# Reading the interface of a minibinder for FFONT_0032

The binder covers a patch on the UPF0235 protein FFONT_0032 from Fervidicoccus where an exposed strand lies beside a helix. This 66-residue minibinder starts with its second strand paired to the target strand and its helix resting against the target helix.

Target sequence: MPGKNGVAKSSIQIGNGFVDLIIYVKPKSKDTGIISERGELIFHSTQPPERGKVNASLIKFLSKLTGISSNKIEINRGEKDRVKTVRIYCDDPEKIVGLFAEYLSRE

Starting binder: SDNEDKLYVIRVTLEDKNGKEVVIEIYLEASKKELEEIIIKLKIEIKKRIKNAKLKIKVEPLDDEQ

Predicted structure:
């Protein structure tokens, strides 16, 4: 499929006052973190899939990574599979991208 | 014109001294002026946090209309 499928796999979108992430979630993992694989962001979590535990783990992880308060991080509802759309409200979207770049490039 | 918002992808590639690459694709809808400002800010934020990697930034419009 031409570029439309690549756009549909957009992992990071920035706008005025926010960063949106498309994140694939993998519960019951050995550890917690984010990796980039085949152009996709994957959040793996030690938490089980039920009772919003992975969602809470994701918000906590992103808050720690970005320094943004958890109440400014929203996970959209309606995603039934392992794909989440997350909005991080922030003054400086480019800073948030820089923090993700640093995390993903760690040694 | 320059005031018209278009959809862009900014492709950021970071290559460390071991040849490991991280690729980040950032999608945004912006005017050309806003895009240029965003690229400058991205370079600043990335370079101050990542000192030991080669940074490459490519920008493409996603709209092929004439």
């Amino acid at each position: 499929m031409p570029g439309k499928n690549g756009v549909a796999k957009s992992s990071i979108q920035i706008g005025n006052g926010f960063v949106d992430l498309i994140i694939y979630v993998k519960p019951k993992s050995k550890d917690t973190g984010i990796i980039s694989e085949r152009g996709e962001l994957i959040f793996h979590s030690t938490q089980p899939p039920e009772r919003g535990k992975v969602n809470a783990s994701l918000i906590k992880f992103l808050s720690k990574l970005t320094g943004i308060s958890s109440n400014k991080i929203e996970i959209n509802r309606g995603e039934k599979d392992r794909v989440k759309t997350v909005r991080i409200y922030c003054d400086d979207p480019e800073k948030i991208v820089g923090l993700f770049a640093e995390y993903l490039s760690r040694e | 014109s320059d005031n018209e918002d278009k959809l862009y992808v900014i492709r950021v590639t970071l290559e460390d001294k071991n040849g490991k690459e991280v690729v980040i694709e950032i999608y945004l809808e912006a005017s050309k002026k806003e895009l240029e400002e965003i690229i400058i800010k991205l370079k600043i934020e990335i370079k101050k946090r990542i000192k030991n990697a080669k940074l490459k930034i490519k920008v493409e419009p996603l709209d092929d209309e004439q």

All structures here are computed, and the effects on binding are estimates that no experiment has checked. Each step edits the working design, meaning the best binder so far, and is judged against it.

## Step 1: D5I and R49F

Binder Asp5 sits in a loop with no steady target contact, while helical Arg49 lies against target Gly98, Leu99 and Glu102, near the similarly charged Lys95. What happens when both become hydrophobic?

Prediction: The modelled interface deteriorates sharply, and the edits are dropped. Phe49 keeps target Gly98 and Glu102 but loses Leu99, and binder Ile50 leaves target Ala101 and Glu102. Reduced packing may contribute, though the two edits cannot be separated.

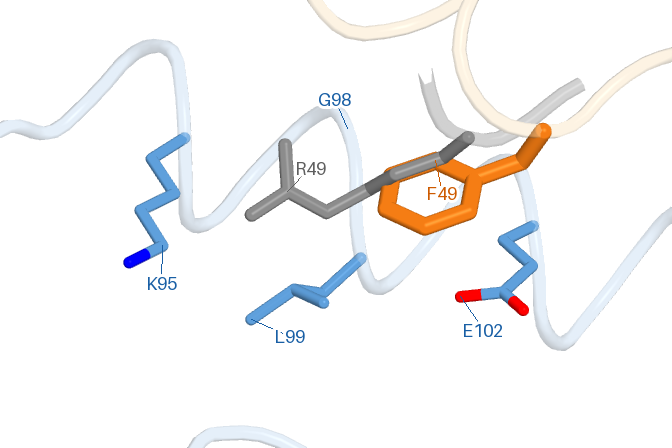
R49F beside target Lys95, Gly98, Leu99 and Glu102, with the old side chain gray, the new one orange and target residues blue. Throughout, dashed lines are the polar contacts of just the one model drawn; some don't hold up in repeat predictions, and the text doesn't count them.

## Step 2: K20Q and R49Y

Lys20, on the binder's second strand, only grazes target Arg106. How does glutamine fare there, with tyrosine replacing Arg49 against the target helix?

Prediction: The pair is predicted to impair binding and is discarded. The pose shifts, Tyr49 misses target Leu99, and binder Ile50 again loses its packing. New contacts with target Ala101 and Ser105 apparently do not compensate.

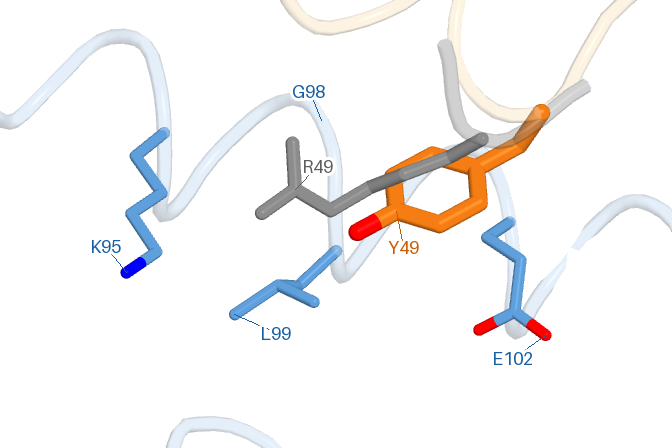
R49Y with target Lys95, Gly98, Leu99 and Glu102.

## Step 3: V22F and R49Q

Binder Val22, in the second strand, touches target Leu104 and Ser105. What follows from enlarging it while removing the charge of binder Arg49 near target Lys95?

Prediction: Computed binding worsens, so the starting design stays. Phe22 and Gln49 pack against the same target residues as their predecessors, leaving the decline unexplained by contacts.

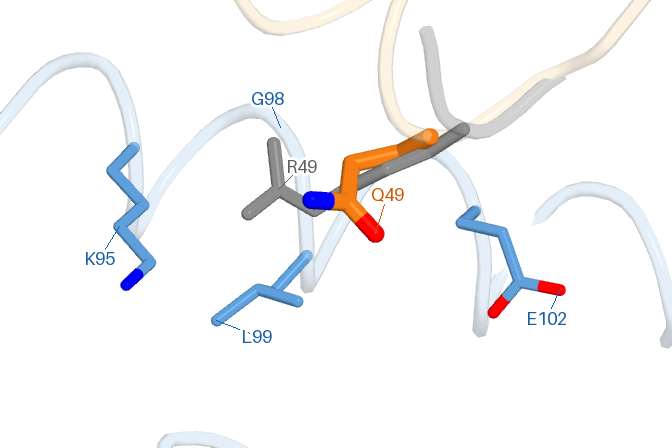
R49Q facing target Lys95, Gly98, Leu99 and Glu102.

## Step 4: I38T and E45F

In the binder helix, Ile38 touches target Glu94, and Glu45 meets target Glu94 and Lys95 close to the acidic Asp92. What do a polar threonine and an uncharged ring do here?

Prediction: They are expected to impair binding and are not kept. Thr38 hydrogen-bonds to target Glu94, and Phe45 retains the old packing. Binder Arg49 gains a salt bridge to target Glu102 but leaves Gly98. Added polar bonds may bring little net benefit where water competes for the same groups.

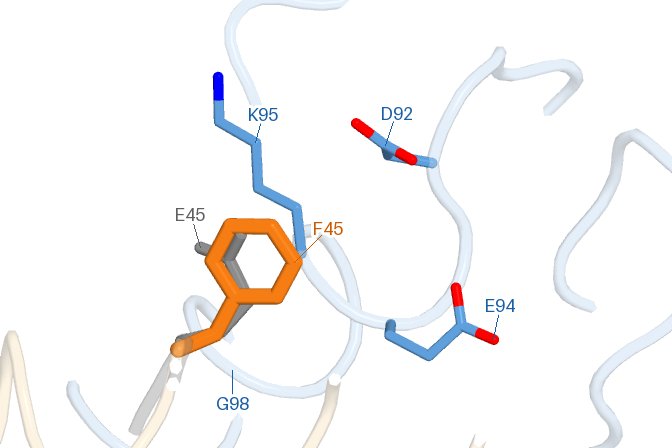
E45F near target Asp92, Glu94, Lys95 and Gly98.

## Step 5: V22F and I38N

Phenylalanine again replaces binder Val22 beside target Leu104 and Ser105, now with asparagine replacing binder Ile38 beside target Glu94. How does this combination compare?

Prediction: A large deterioration of the modelled interface rules it out. Asn38 still meets target Glu94, but Phe22 holds only Ser105. Losing hydrophobic contact with target Leu104 plausibly accounts for part of the cost.

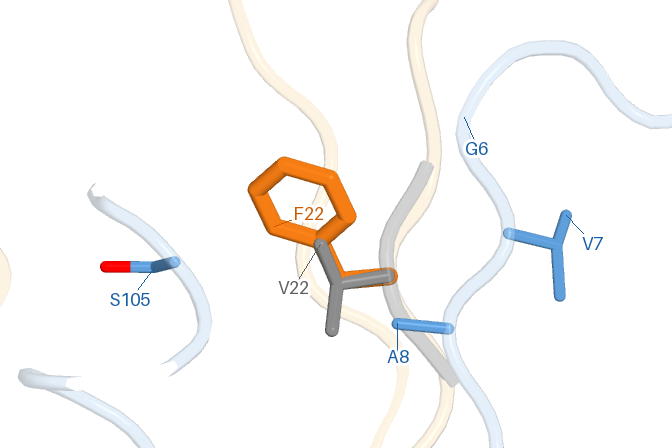
V22F, with the old binder laid onto the new pose, near target Gly6, Val7, Ala8 and Ser105.

## Step 6: E45M and I50K

Binder Ile50, in the loop after the helix, rests on target Ala101 and Glu102. What if it becomes lysine while methionine replaces binder Glu45 next to target Glu94 and Lys95?

Prediction: The edits are predicted to impair binding severely and are abandoned. The binder cannot be placed reliably, so no new contacts can be read. One possibility is that a charge suits the nonpolar spot at target Ala101 poorly.

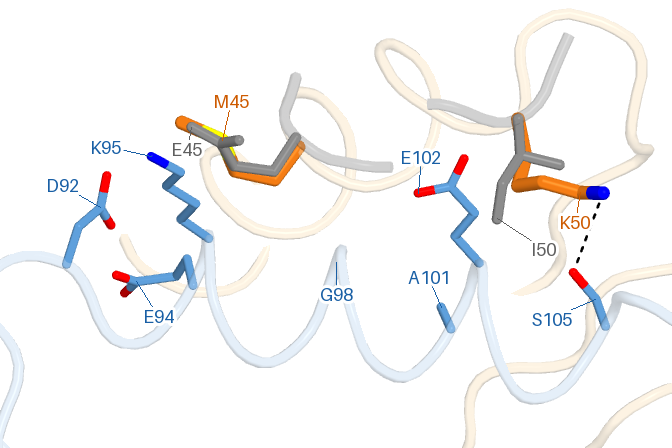
E45M and I50K with target Glu94, Lys95, Ala101 and Glu102.

## Step 7: E25P and I26V

In the binder's second strand, Glu25 brushes target Ile12, while Ile26 contacts target Ile12, Ile14 and Val97. What comes of introducing proline and a shorter branched side chain?

Prediction: The modelled interface improves, and both edits enter the working design. In a shifted pose, Pro25 forms a backbone hydrogen bond with target Ile12, although Val26 touches only Ile14. Binder Leu14 and Lys17 now engage target Ser105, and binder Tyr27 reaches target Ser11. Proline can accept a hydrogen bond through its carbonyl, and its rigidity may favor this arrangement, but neither edit is tested alone.

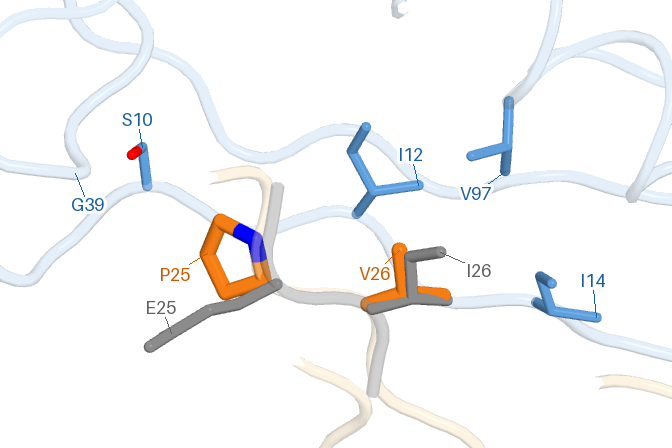
I26V and E25P among target Ser10, Ile12, Ile14, Gly39 and Val97.

## Step 8: V22I and Y27D

Binder Val22 now touches target Leu104. Further along the strand, Tyr27 lies against target Ser11 and Gln13 and makes backbone hydrogen bonds with Ile12 and Ile14. How do isoleucine and aspartate compare?

Prediction: Expected binding is essentially unchanged, and the working design stands. Asp27 keeps the backbone pairing and hydrogen-bonds to target Ser10, while Ile22 moves to target Ser105. The backbone bonds from binder Lys17 and Pro25 disappear, so gains and losses may cancel.

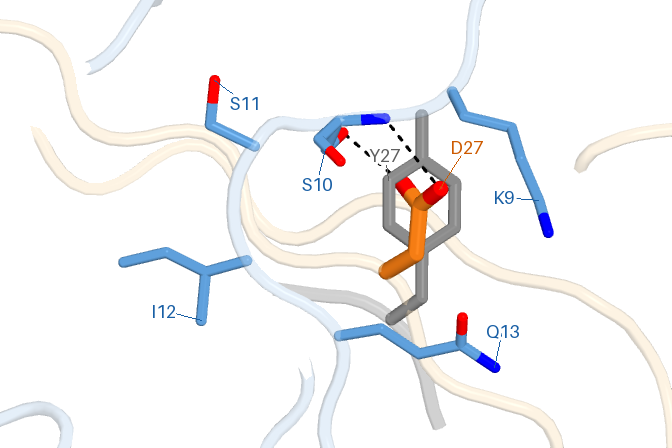
Y27D alongside target Lys9, Ser10, Ser11, Ile12 and Gln13.

## Step 9: L14S and I24W

Leu14, on the binder's first strand, contacts target Ala101 and Ser105; Ile24, on its second, contacts target Ala101 and Leu104. What results from shrinking the first and enlarging the second?

Prediction: Binding is predicted to suffer greatly, and neither edit survives. Trp24 adds target Ile12 and Val97, but Ser14 hardly reaches the target. Binder Val22 loses target Leu104, and Pro25 loses its backbone bond. The bulky ring may displace its neighbors, or serine may remove hydrophobic support.

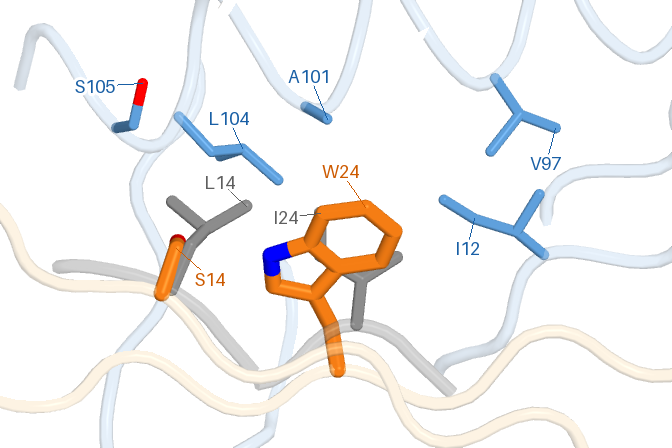
I24W and L14S with target Ile12, Val97, Ala101, Leu104 and Ser105.

## Step 10: V12I and V22L

Binder Val12, in the first strand, has no stable target contact, and binder Val22 touches target Leu104. What does one extra carbon on each do?

Prediction: This pair is predicted to improve binding and is carried forward. Leu22 spans target Leu104 and Ser105, binder Ile12 grazes target Val97, and binder Val26 gains target Ile12. Modest enlargement may fill the interface better, even though binder Leu14 leaves target Ser105 and the backbone bonds from Lys17 and Pro25 are lost.

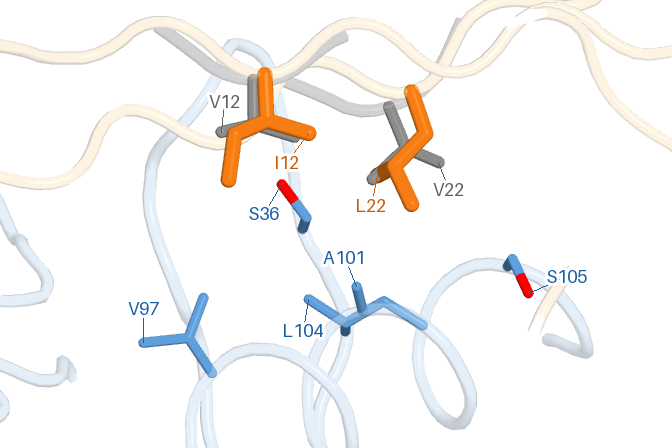
V22L and V12I near target Ser36, Val97, Ala101, Leu104 and Ser105.

## Step 11: E45Y and R49F

Binder Glu45 and Arg49 each lie on the target helix near a like charge, target Asp92 and Lys95 respectively. What happens when both turn aromatic?

Prediction: The modelled interface holds about level, so the edits are not adopted. Tyr45 hydrogen-bonds to target Asp92, and Phe49 covers target Lys95, Gly98, Leu99 and Glu102. The like-charge pairings may have cost little to begin with.

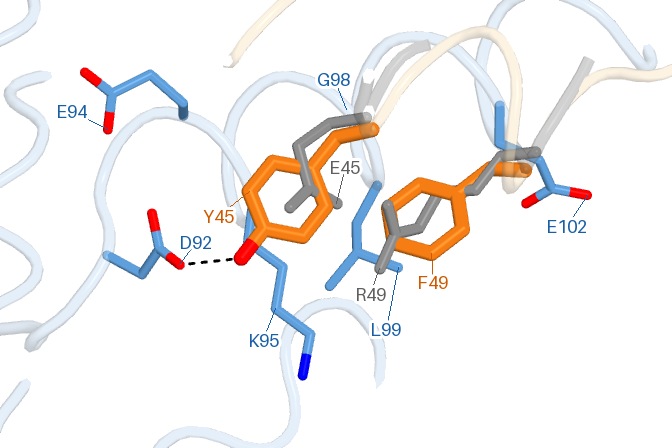
R49F and E45Y against target Asp92, Glu94, Lys95, Gly98, Leu99 and Glu102.

## Step 12: E45Y and I50L

Tyrosine again replaces binder Glu45 near target Asp92. How does it fare when binder Ile50, on target Ala101 and Glu102, becomes its isomer leucine?

Prediction: The modelled interface deteriorates, and the pair is set aside. Tyr45 repeats its hydrogen bond, but Leu50 retains only target Glu102, while binder Leu14 picks up Ala101. Comparison with step 11 suggests that shape at position 50 matters, without isolating it.

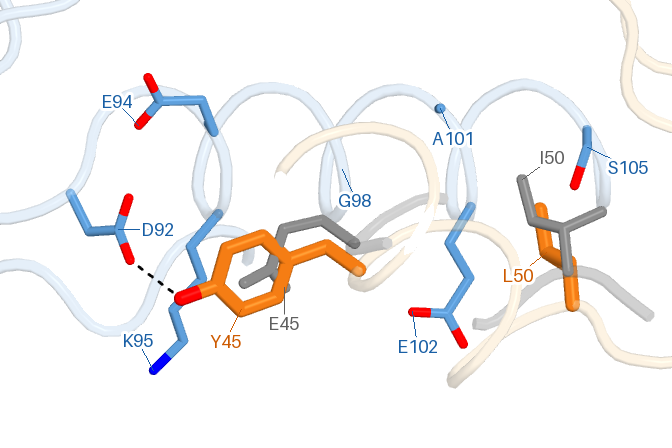
E45Y and I50L beside target Asp92, Glu94, Lys95, Ala101 and Glu102.

## Step 13: L7R and R49F

Leu7, in the binder's first strand, makes no lasting target contact. What if it becomes arginine while phenylalanine replaces binder Arg49 over target Gly98, Leu99 and Glu102?

Prediction: Little changes in computed binding, and the working design is retained. Phe49 takes over target Ala101 and Glu102 as binder Ile50 releases them. One hydrophobic group may be standing in for another, which does not happen at Ala101 in step 1.

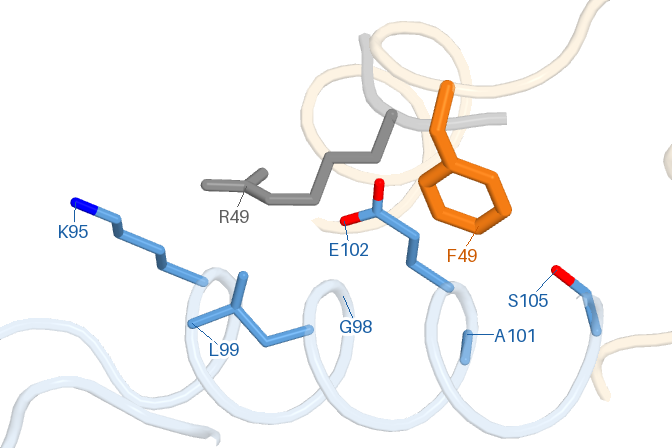
R49F with target Gly98, Leu99, Ala101 and Glu102.

## Step 14: I38S and E45Y

Binder Ile38 and Glu45 both touch target Glu94 from the helix. What is the effect of serine at the first and tyrosine at the second?

Prediction: Modelled binding stays about the same, and neither edit is kept. Ser38 hydrogen-bonds to target Glu94, and Tyr45 to target Asp92. Packing grows elsewhere at target Ile14, Val97 and Ala101, while binder Arg49 leaves Gly98. The contacts do not reveal why these additions yield no advantage.

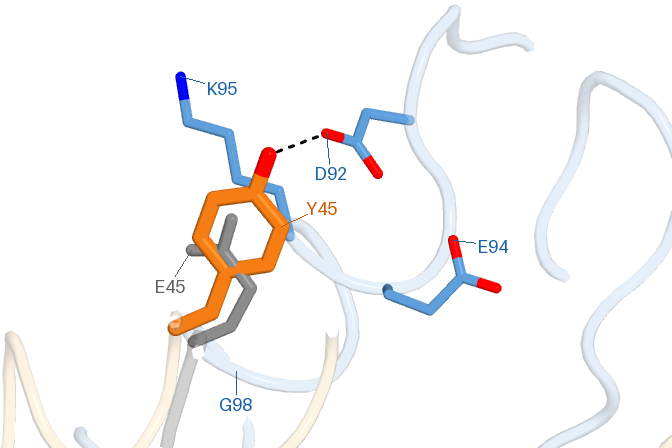
E45Y among target Asp92, Glu94, Lys95 and Gly98.

## Step 15: P25E and I50D

Binder Pro25 now rests against target Gly39, and binder Ile50 against target Ala101 and Glu102. How does the design respond to acids at both sites?

Prediction: The edits are expected to impair binding heavily and are rejected. Glu25 only skims the target strand, and Asp50 has no steady contact. Aspartate is probably a poor match for nonpolar Ala101 and acidic Glu102 on the target, though losing proline may also matter.

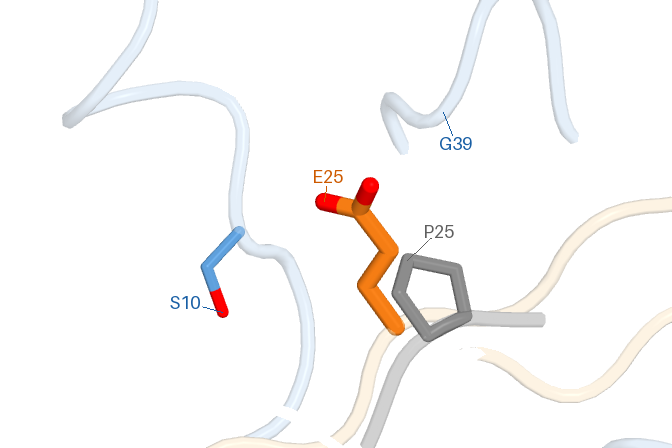
P25E near target Ser10 and Gly39.

## Step 16: E45I and I50K

Isoleucine replaces binder Glu45 beside target Glu94 and Lys95, and lysine replaces binder Ile50 beside target Ala101 and Glu102. What does this exchange of charged and hydrophobic groups bring?

Prediction: The modelled interface deteriorates markedly, leaving the working design in place. Ile45 preserves the old packing. Lys50 touches target Glu102 and hydrogen-bonds to Ser105, but loses Ala101. As in step 6, lysine seems a poor substitute here, although position 45 changes both times.

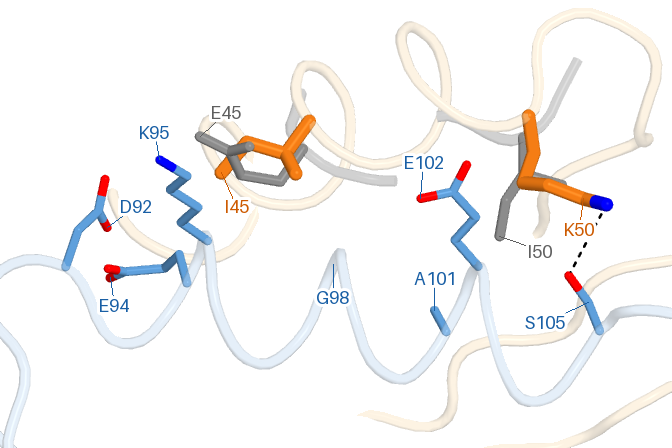
E45I and I50K with target Glu94, Lys95, Ala101, Glu102 and Ser105.

## The resulting design

The best design overall carries E25P and I26V from step 7, plus V12I and V22L from step 10. It is predicted to bind better than the start, and its interface is modelled with confidence.

Final binder: SDNEDKLYVIRITLEDKNGKELVIPVYLEASKKELEEIIIKLKIEIKKRIKNAKLKIKVEPLDDEQ

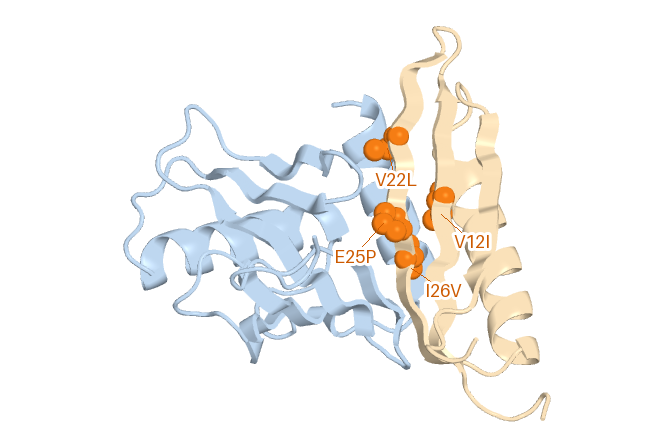
The whole final complex, with the target pale blue, the binder pale orange and side chains that differ from the start as orange spheres.

## What this target wants from a binder

The predictions favor a second strand that pairs through the backbone of binder position 27 with target Ile12 and Ile14 and presents moderately sized aliphatic side chains. Binder Leu22 and Ile24 cover target Ala101, Leu104 and Ser105, Pro25 meets target Gly39, and Val26 meets the two target isoleucines. Designs with aromatic bulk at binder position 22 or 24 fare worse.

Along the binder helix, Ile38, Lys41, Leu42 and Glu45 surround target Glu94, with Leu42 also reaching target Ile14 and Val97. Binder Arg49 lies across target Gly98, Leu99 and Glu102. Designs that add hydrogen bonds from position 38 or 45, or remove the charge at 45 or 49, show no predicted gain.

At binder position 50, the models favor isoleucine against target Ala101 and Glu102. Every design replacing it declines, most steeply when the replacement is charged. Because all edits come in pairs, these preferences remain inferences, but they point toward compact hydrophobic packing and away from large rings at positions 22 and 24 or a charge at 50.